# Swapping residues in a minibinder against a gamma carbonic anhydrase family protein

The target was a gamma carbonic anhydrase family protein from Bdellovibrionales. The site lay in its C-terminal half, across several loops and some neighbouring strand residues.

Target sequence: MILRTVRGKTPQIDPSCFIAENAVLVGDLVLGRRSSVWYNVTLRADVASIRIGDESNIQDGTVVHGTFEKYATTIGHRVTVGHMVMLHGCRIGDGCLIGMGSVIMDGALVGENSLVGAGSLITEGKIFPPRSLILGRPARRVRELNEGELRGLEESADHYLLYSSWYRPVTAEPPT

Starting 63-residue binder: GESESEYFKEYLEYFKEYFEQLKAQGNVEEAKEYFEEFLEYLKEHGSKEDVEEFIELFRELFV

Predicted complex (target, then binder):
């Protein structure tokens, strides 16, 4: 990983995390237990803090930033952030799935256990309640998630715990 | 249910900030569309008091 201290703040990364070799981690960043940061991800907490909970995954090519003295970015527990997402100064509740290619702007709030469809644009300050299906450019709440979709969110987090385990060094196993 | 009402009350200042931002930008149609969208959610999941508070917040800024 590329790790950078900025303004006296060094990223705090739980030892259980998987961090890809070319991920860029900067400044006032906290990353919780068993979370994973994938290839070509940039988490740049130089002008505003970034907080990421436990068992969350930030997938390839995603960029996270914020706005100086106004908008930090928070990502809850068991969140899936898909490939090539732009998160800028927003708040993502626990258990959400952010579909690949989405953009979520300053001050936006995505309530817990919500699904943001691929390629969505959530404009500044927009607030979505929990368990929302969110689609479009600009994004709208389409409906509440059903039970299968809610289970799919949980499974996505579980899958990324498994996937990240494949990248850890193989340790000696006990004799059988 | 009750957890949705709790989220609404917790976020009242965020709703106000969002609407003030849209008003300052001249984005009145976007504010109206969002208001109608979230009001529909509140009628289904919130209390009568939540609905009334949300209507009053919008009215104070745009009416």
């Amino acid at each position: 990983m590329i790790l950078r201290t900025v303004r006296g703040k060094t990223p705090q990364i739980d030892p259980s995390c998987f961090i890809a070799e070319n991920a860029v981690l900067v400044g006032d960043l906290v990353l919780g237990r068993r979370s994973s940061v994938w290839y070509n991800v940039t988490l740049r907490a130089d002008v505003a803090s970034i907080r990421i909970g436990d068992e969350s995954n930030i997938q390839d090519g995603t960029v996270v930033h914020g706005t100086f003295e106004k908008y930090a970015t928070t990502i809850g527990h068991r969140v899936t952030v898909g490939h090539m997402v732009m998160l800028h100064g927003c708040r993502i509740g626990d258990g959400c799935l952010i579909g690949m290619g989405s953009v979520i702007m300053d001050g936006a709030l995505v309530g817990e256990n919500s699904l943001v469809g691929a390629g969505s644009l959530i404009t500044e300050g927009k607030i979505f309640p929990p368990r929302s299906l969110i689609l479009g450019r600009p994004a709208r709440r389409v409906r509440e998630l059903n039970e299968g979709e809610l289970r799919g969110l949980e499974e996505s987090a579980d899958h990324y715990l498994l996937y990240s385990s494949w990248y850890r060094p193989v340790t000696a196993e006990p004799p059988t | 249910g009750e957890s949705e009402s709790e989220y609404f009350k917790e976020y009242l200042e965020y709703f106000k900030e969002y609407f003030e931002q849209l008003k300052a930008q001249g984005n009145v149609e976007e504010a109206k569309e969002y208001f109608e969208e979230f009001l529909e959610y509140l009628k289904e999941h919130g209390s009568k008091e939540d609905v009334e508070e949300f209507i009053e917040l919008f009215r104070e800024l745009f009416v």

Every structure and outcome here came from computation, with nothing measured at the bench. Each candidate was built on the best design so far, the incumbent, and replaced it only by beating it. All swaps were in the binder, and target residues are labelled as such.

## Candidate 1: glutamate 37 to proline, phenylalanine 38 to leucine

The starting design had no reliable docked position, so these helix 2 residues had no assignable contacts. With both swaps, predicted affinity slipped. Docking stayed uncertain, and proline may have disrupted the helix.

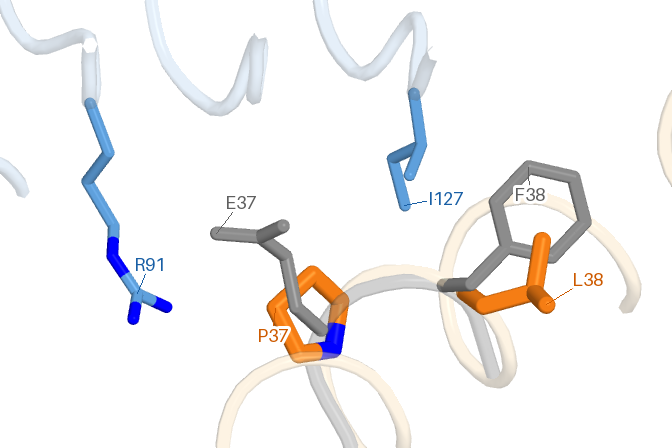
Glutamate 37 to proline and phenylalanine 38 to leucine (old gray, new orange), with target Arg91 and Ile127 (blue). In every panel, a dashed line is a polar contact in that particular model; the description keeps to bonds found in a majority of the models.

## Candidate 2: glutamate 17 to glutamine, glutamate 37 to arginine

These acids, one per helix, had no known partners. The variant was predicted to engage the target less strongly than the incumbent, with no dependable contacts to explain why.

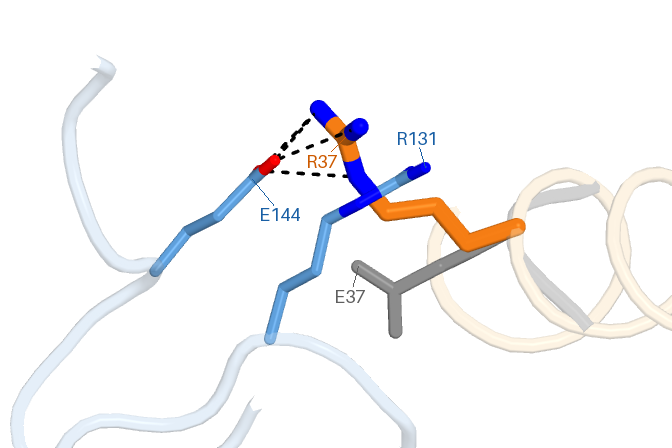
Glutamate 37 to arginine, with target Arg131 and Glu144.

## Candidate 3: glutamate 33 to alanine, glutamate 37 to isoleucine

Two helix 2 acids without defined contacts became nonpolar. Modelled binding dropped, and the binder remained unplaced.

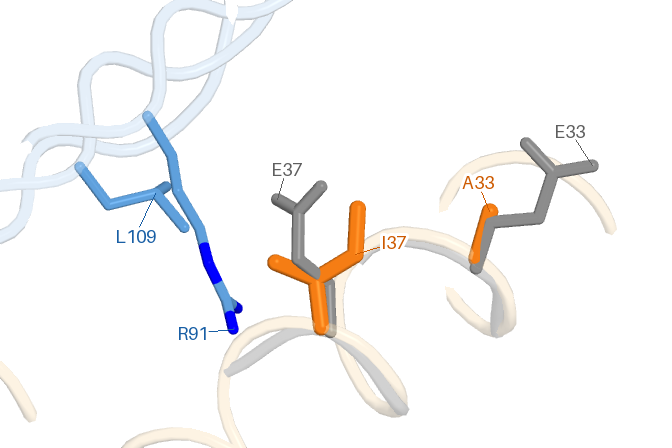
Glutamate 33 to alanine and glutamate 37 to isoleucine, with target Arg91 and Leu109.

## Candidate 4: glutamate 30 to asparagine, tyrosine 34 to leucine

Helix 2 gave up a charge and an aromatic ring. The change hurt predicted binding, for reasons the uncertain structure left open.

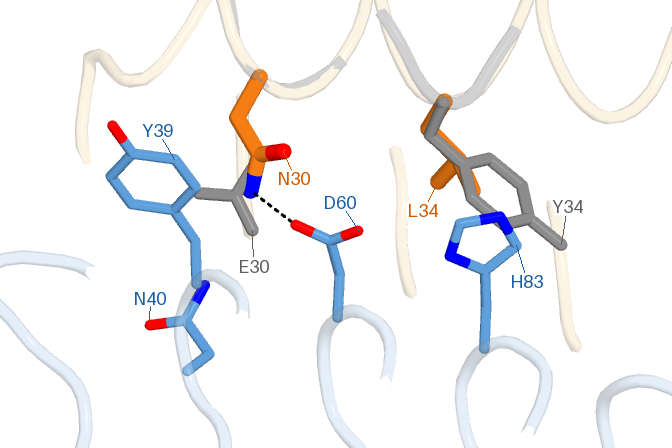
Glutamate 30 to asparagine and tyrosine 34 to leucine, with target Tyr39, Asn40, Asp60 and His83.

## Candidate 5: glutamate 37 to methionine, phenylalanine 38 to isoleucine

These helix 2 neighbours both became aliphatic. This was likely a setback, again without a trustworthy interface to inspect.

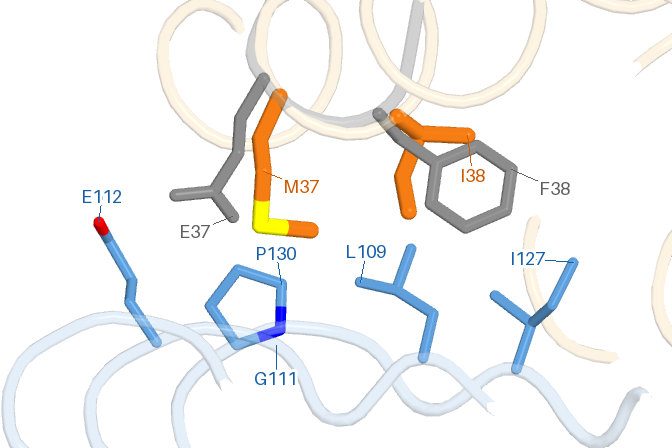
Glutamate 37 to methionine and phenylalanine 38 to isoleucine, with target Leu109, Ile127 and Pro130.

## Candidate 6: glutamate 30 to aspartate, tyrosine 34 to phenylalanine

These swaps shortened an acid and removed a hydroxyl on helix 2. Computed affinity fell, and docking stayed unresolved.

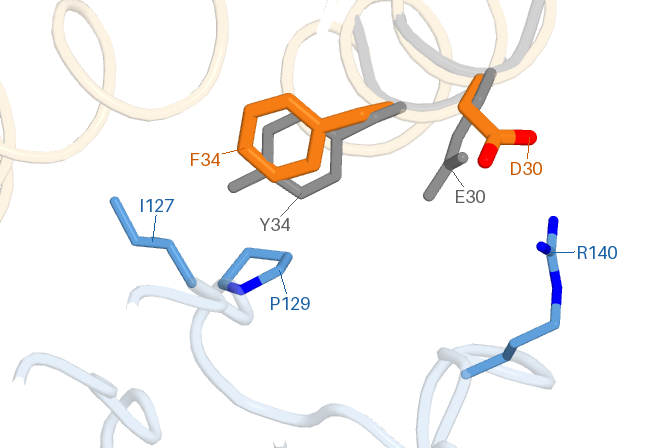
Glutamate 30 to aspartate and tyrosine 34 to phenylalanine, with target Ile127, Pro129 and Arg140.

## Candidate 7: tyrosine 7 to lysine, glutamate 13 to isoleucine

Neither helix 1 residue had an established partner. In the prediction, this variant engaged the target more strongly than the incumbent and replaced it.

The binder now docked, with Lys7 forming a salt bridge to target Glu112. Ile13 made no lasting target contact. The charge pair plausibly anchored helix 1, although neither swap was tested alone.

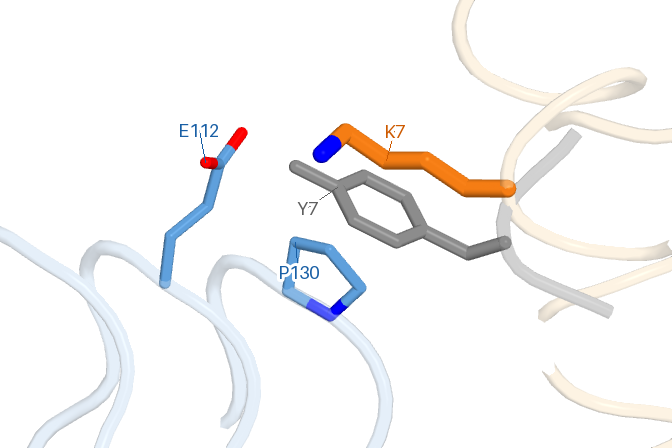
Tyrosine 7 to lysine, with target Glu112 and Pro130.

## Candidate 8: tyrosine 18 to arginine, glutamate 37 to asparagine, glutamate 44 to lysine

On helix 1, Tyr18 had rested against target Gly125 and Lys126. On helix 2, Glu37 had paired with target Lys126 and Arg140 and hydrogen-bonded to the target's Arg141 backbone, while Glu44 sat near target Glu144. Predicted binding rose, and all three swaps were kept.

The binder shifted, placing Arg18 against target Gly125 and Ile127, and Asn37 against target Pro129. Lys44 bridged to target Glu144, and Lys7 also reached target Asp94. Turning repulsion into attraction at position 44 may have helped offset the lost bridges.

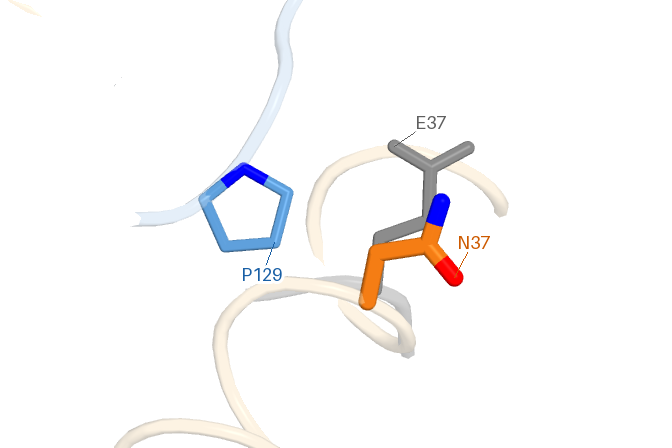
Glutamate 37 to asparagine, with target Pro129.

## Candidate 9: lysine 7 to arginine, tyrosine 11 to leucine

Lys7 had paired with target Asp94 and Glu112. One turn along, Tyr11 had covered target Leu109, Gly111 and Pro130 and hydrogen-bonded to the target's Glu112 backbone. The change badly hurt modelled binding, and reliable docking vanished. Since arginine preserved the charge, losing tyrosine's ring and hydroxyl seemed the likelier cause.

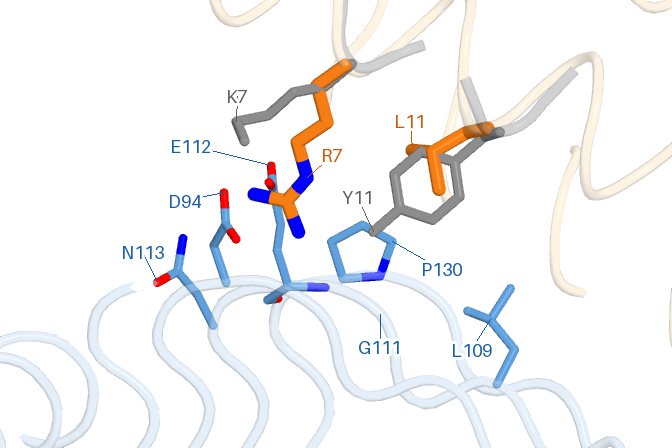
Lysine 7 to arginine and tyrosine 11 to leucine, with target Asp94, Leu109, Glu112 and Pro130.

## Candidate 10: phenylalanine 15 to valine, tyrosine 41 to methionine

Phe15 on helix 1 had touched target Ile127, and Tyr41 on helix 2 had lain across target Pro129, Pro130 and Arg131. This was likely a major setback. The binder lost its placement, perhaps because packing weakened on both helices at once.

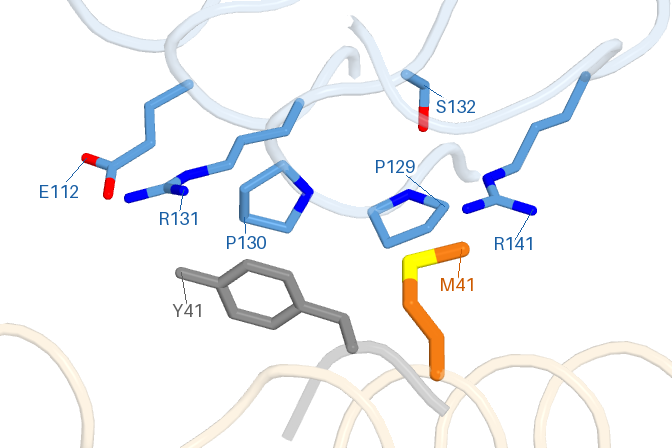
Tyrosine 41 to methionine, with target Pro129, Pro130 and Arg131.

## Candidate 11: tyrosine 11 to lysine, histidine 45 to phenylalanine

Tyr11 had occupied the patch around target Leu109. His45 on helix 2 had touched target Arg131 and hydrogen-bonded to target Glu144. Predicted affinity plunged, leaving no credible complex. Lysine probably suited the nonpolar patch poorly, and phenylalanine could not supply histidine's hydrogen bond.

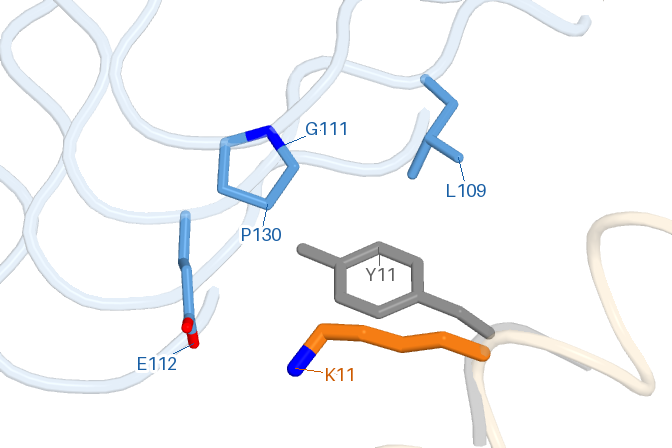
Tyrosine 11 to lysine, with target Leu109, Gly111, Glu112 and Pro130.

## Candidate 12: arginine 18 to lysine, glutamate 33 to lysine

Arg18 had leaned on target Gly125 and Ile127, and Glu33 had paired with target Lys126. The variant was predicted to engage far less strongly than the incumbent. Docking became uncertain, possibly because Lys33 faced another positive charge, though losing arginine could also have mattered.

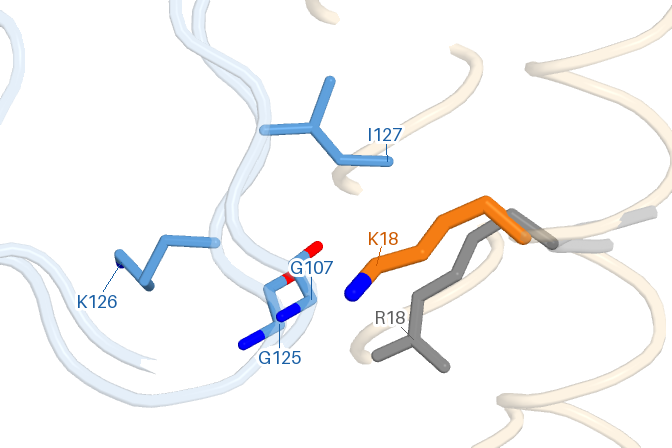
Arginine 18 to lysine, with target Gly125, Lys126 and Ile127.

## Candidate 13: arginine 18 to glutamine, phenylalanine 38 to asparagine

Arg18 had held the same contacts, while Phe38 had packed against target Pro129 and Pro130. Computed binding dropped steeply, with no settled interface. Aromatic rings stack well on prolines, so small, polar asparagine may have been a poor substitute.

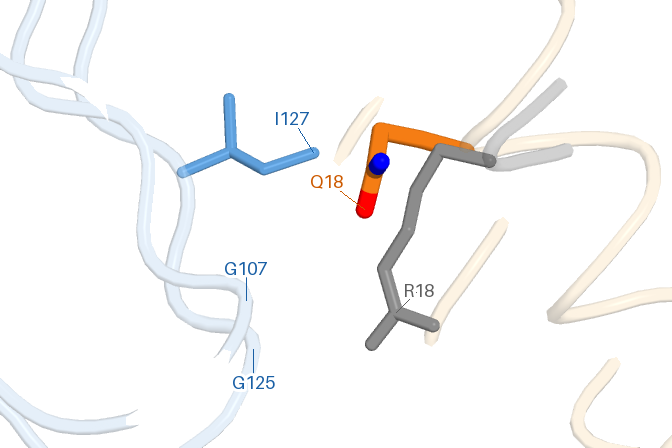
Arginine 18 to glutamine, with target Gly107, Gly125 and Ile127.

## Candidate 14: glutamate 2 to leucine, tyrosine 34 to isoleucine

Glu2, in the opening loop, had lacked a steady partner. Tyr34 had touched target Lys126 and Ile127 and hydrogen-bonded to the target's Gly125 backbone. The change helped predicted binding, and both swaps were carried forward.

Leu2 also found no partner, while Ile34 kept only target Ile127. Elsewhere, Glu33 gained a bridge to target Arg140, though Lys7 lost target Asp94. The smaller isoleucine may have let its neighbours settle more favorably.

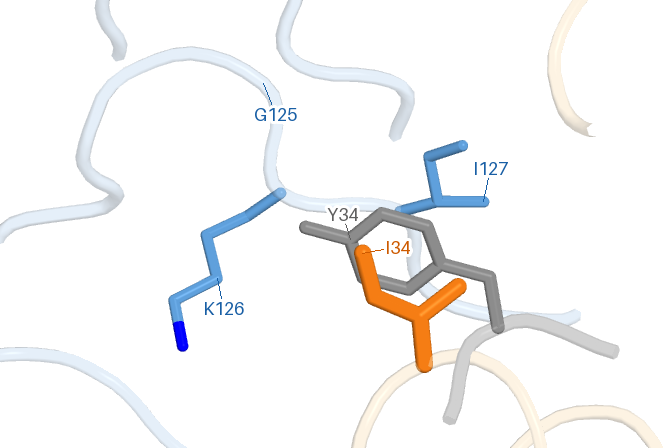
Tyrosine 34 to isoleucine, with target Gly125, Lys126 and Ile127.

## Candidate 15: lysine 7 to serine, asparagine 37 to leucine, histidine 45 to glutamate

Lys7 had bridged to target Glu112, Asn37 had touched target Arg141, and His45 had met target Arg131 and Glu144. The trio was likely a large setback, and docking became unreliable. Serine gave up a salt bridge, and Glu45 may have repelled target Glu144.

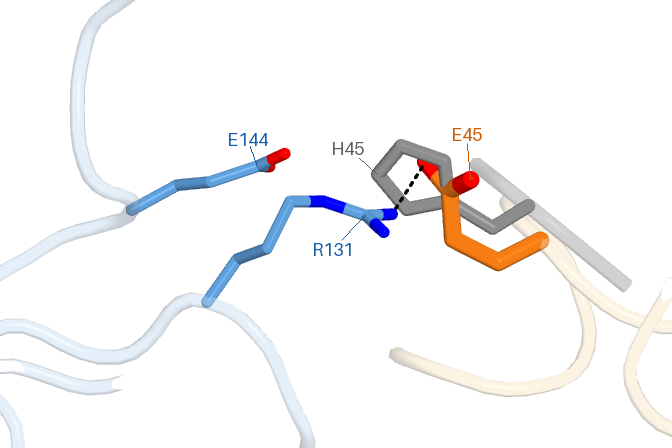
Histidine 45 to glutamate, with target Arg131 and Glu144.

## Candidate 16: phenylalanine 15 to isoleucine, glutamate 40 to aspartate

Phe15 had contacted target Ile127, and Glu40 on helix 2 had paired with target Arg141. Predicted affinity climbed sharply, making this the incumbent.

Both new residues kept those partners. Tyr11 regained a backbone hydrogen bond to target Glu112, Asn37 returned to target Pro129, and Phe38 reached target Ile127, although Lys44 lost its bridge. Smaller side chains possibly allowed a closer overall fit, but neither could be credited alone.

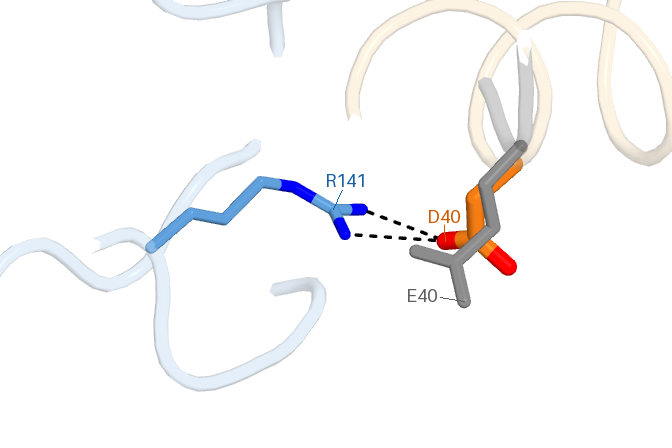
Glutamate 40 to aspartate, with target Arg141.

## Candidate 17: tyrosine 14 to alanine, glutamate 29 to alanine

Tyr14 on helix 1 had lain against target Arg91 and Leu109, hydrogen-bonding to the arginine. Glu29 on helix 2 had no consistent contact. The variant was predicted to engage about as strongly as the incumbent, which stayed. Ala14 only grazed the target, suggesting that the tyrosine's contacts added little.

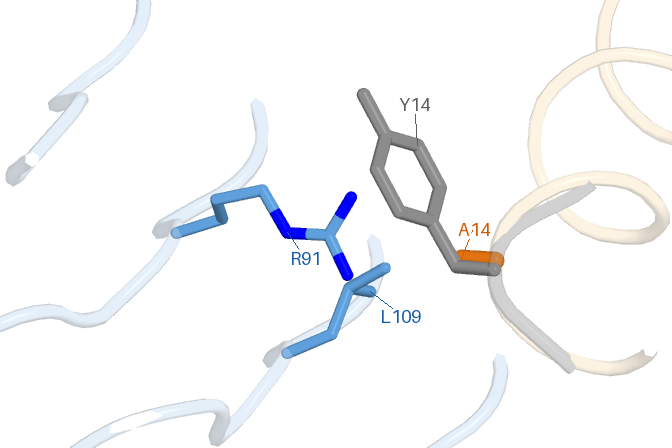
Tyrosine 14 to alanine, with target Arg91 and Leu109.

## Candidate 18: arginine 18 to glutamine, tyrosine 41 to aspartate

Arg18 had touched target Gly125 and Ile127, hydrogen-bonding to the glycine's backbone, and Tyr41 had covered target Pro129 and Pro130. Modelled binding dropped.

Gln18 reproduced arginine's contacts, which cast suspicion on Asp41. It bridged to target Arg131 but lost target Pro130 and sat near the like charge of target Glu144. New salt bridges elsewhere apparently could not compensate.

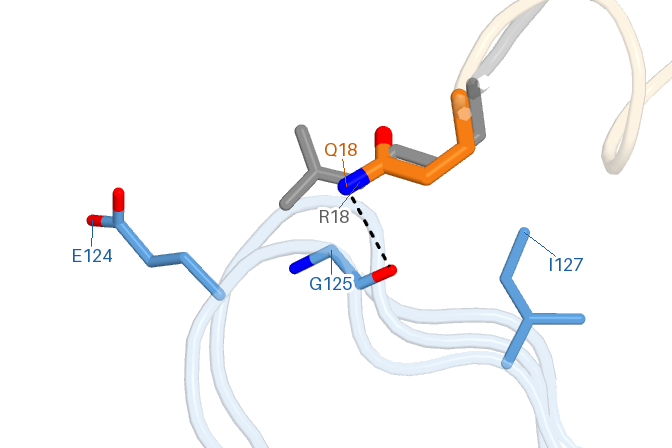
Arginine 18 to glutamine, with target Glu124, Gly125 and Ile127.

## The final design

Candidate 16 was the best overall, combining its swaps with those of candidates 7, 8 and 14. It had a confidently modelled interface and was predicted to bind far better than the start.

Final sequence: GLSESEKFKEYLIYIKERFEQLKAQGNVEEAKEIFENFLDYLKKHGSKEDVEEFIELFRELFV

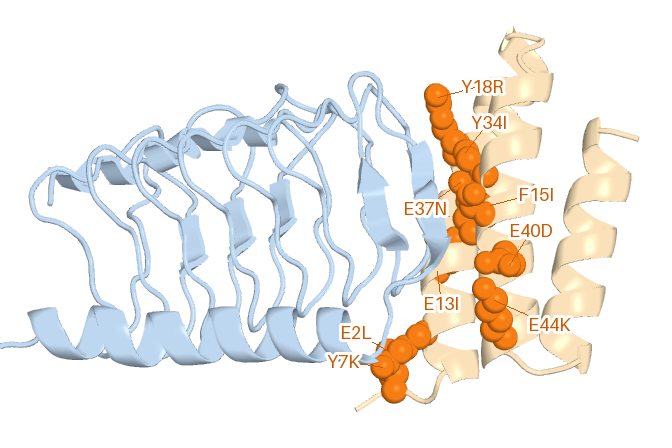
The final complex, with the target pale blue, the binder pale orange and side chains changed from the start as orange spheres.

## What this target wants from a binder

Because swaps always came in groups, preferences at single positions were inferences. The predictions favored a nonpolar centre: Tyr11 on target Leu109, Gly111 and Pro130, aromatic rings at binder positions 38 and 41 over target Pro129 and Pro130, and isoleucines at 15 and 34 against target Ile127.

Around that centre, they favored complementary polar groups: Lys7 for target Glu112, Glu33 for target Lys126 and Arg140, Asp40 for target Arg141, and His45 for target Glu144. The best design also had a hydrogen-bond donor at position 18 and neutral asparagine at 37, whereas Tyr14 looked dispensable.

The predictions argued against removing the rings at binder positions 11, 38 or 41, dropping the positive charge at 7, reversing the charge at 33, or placing acids at 41 or 45.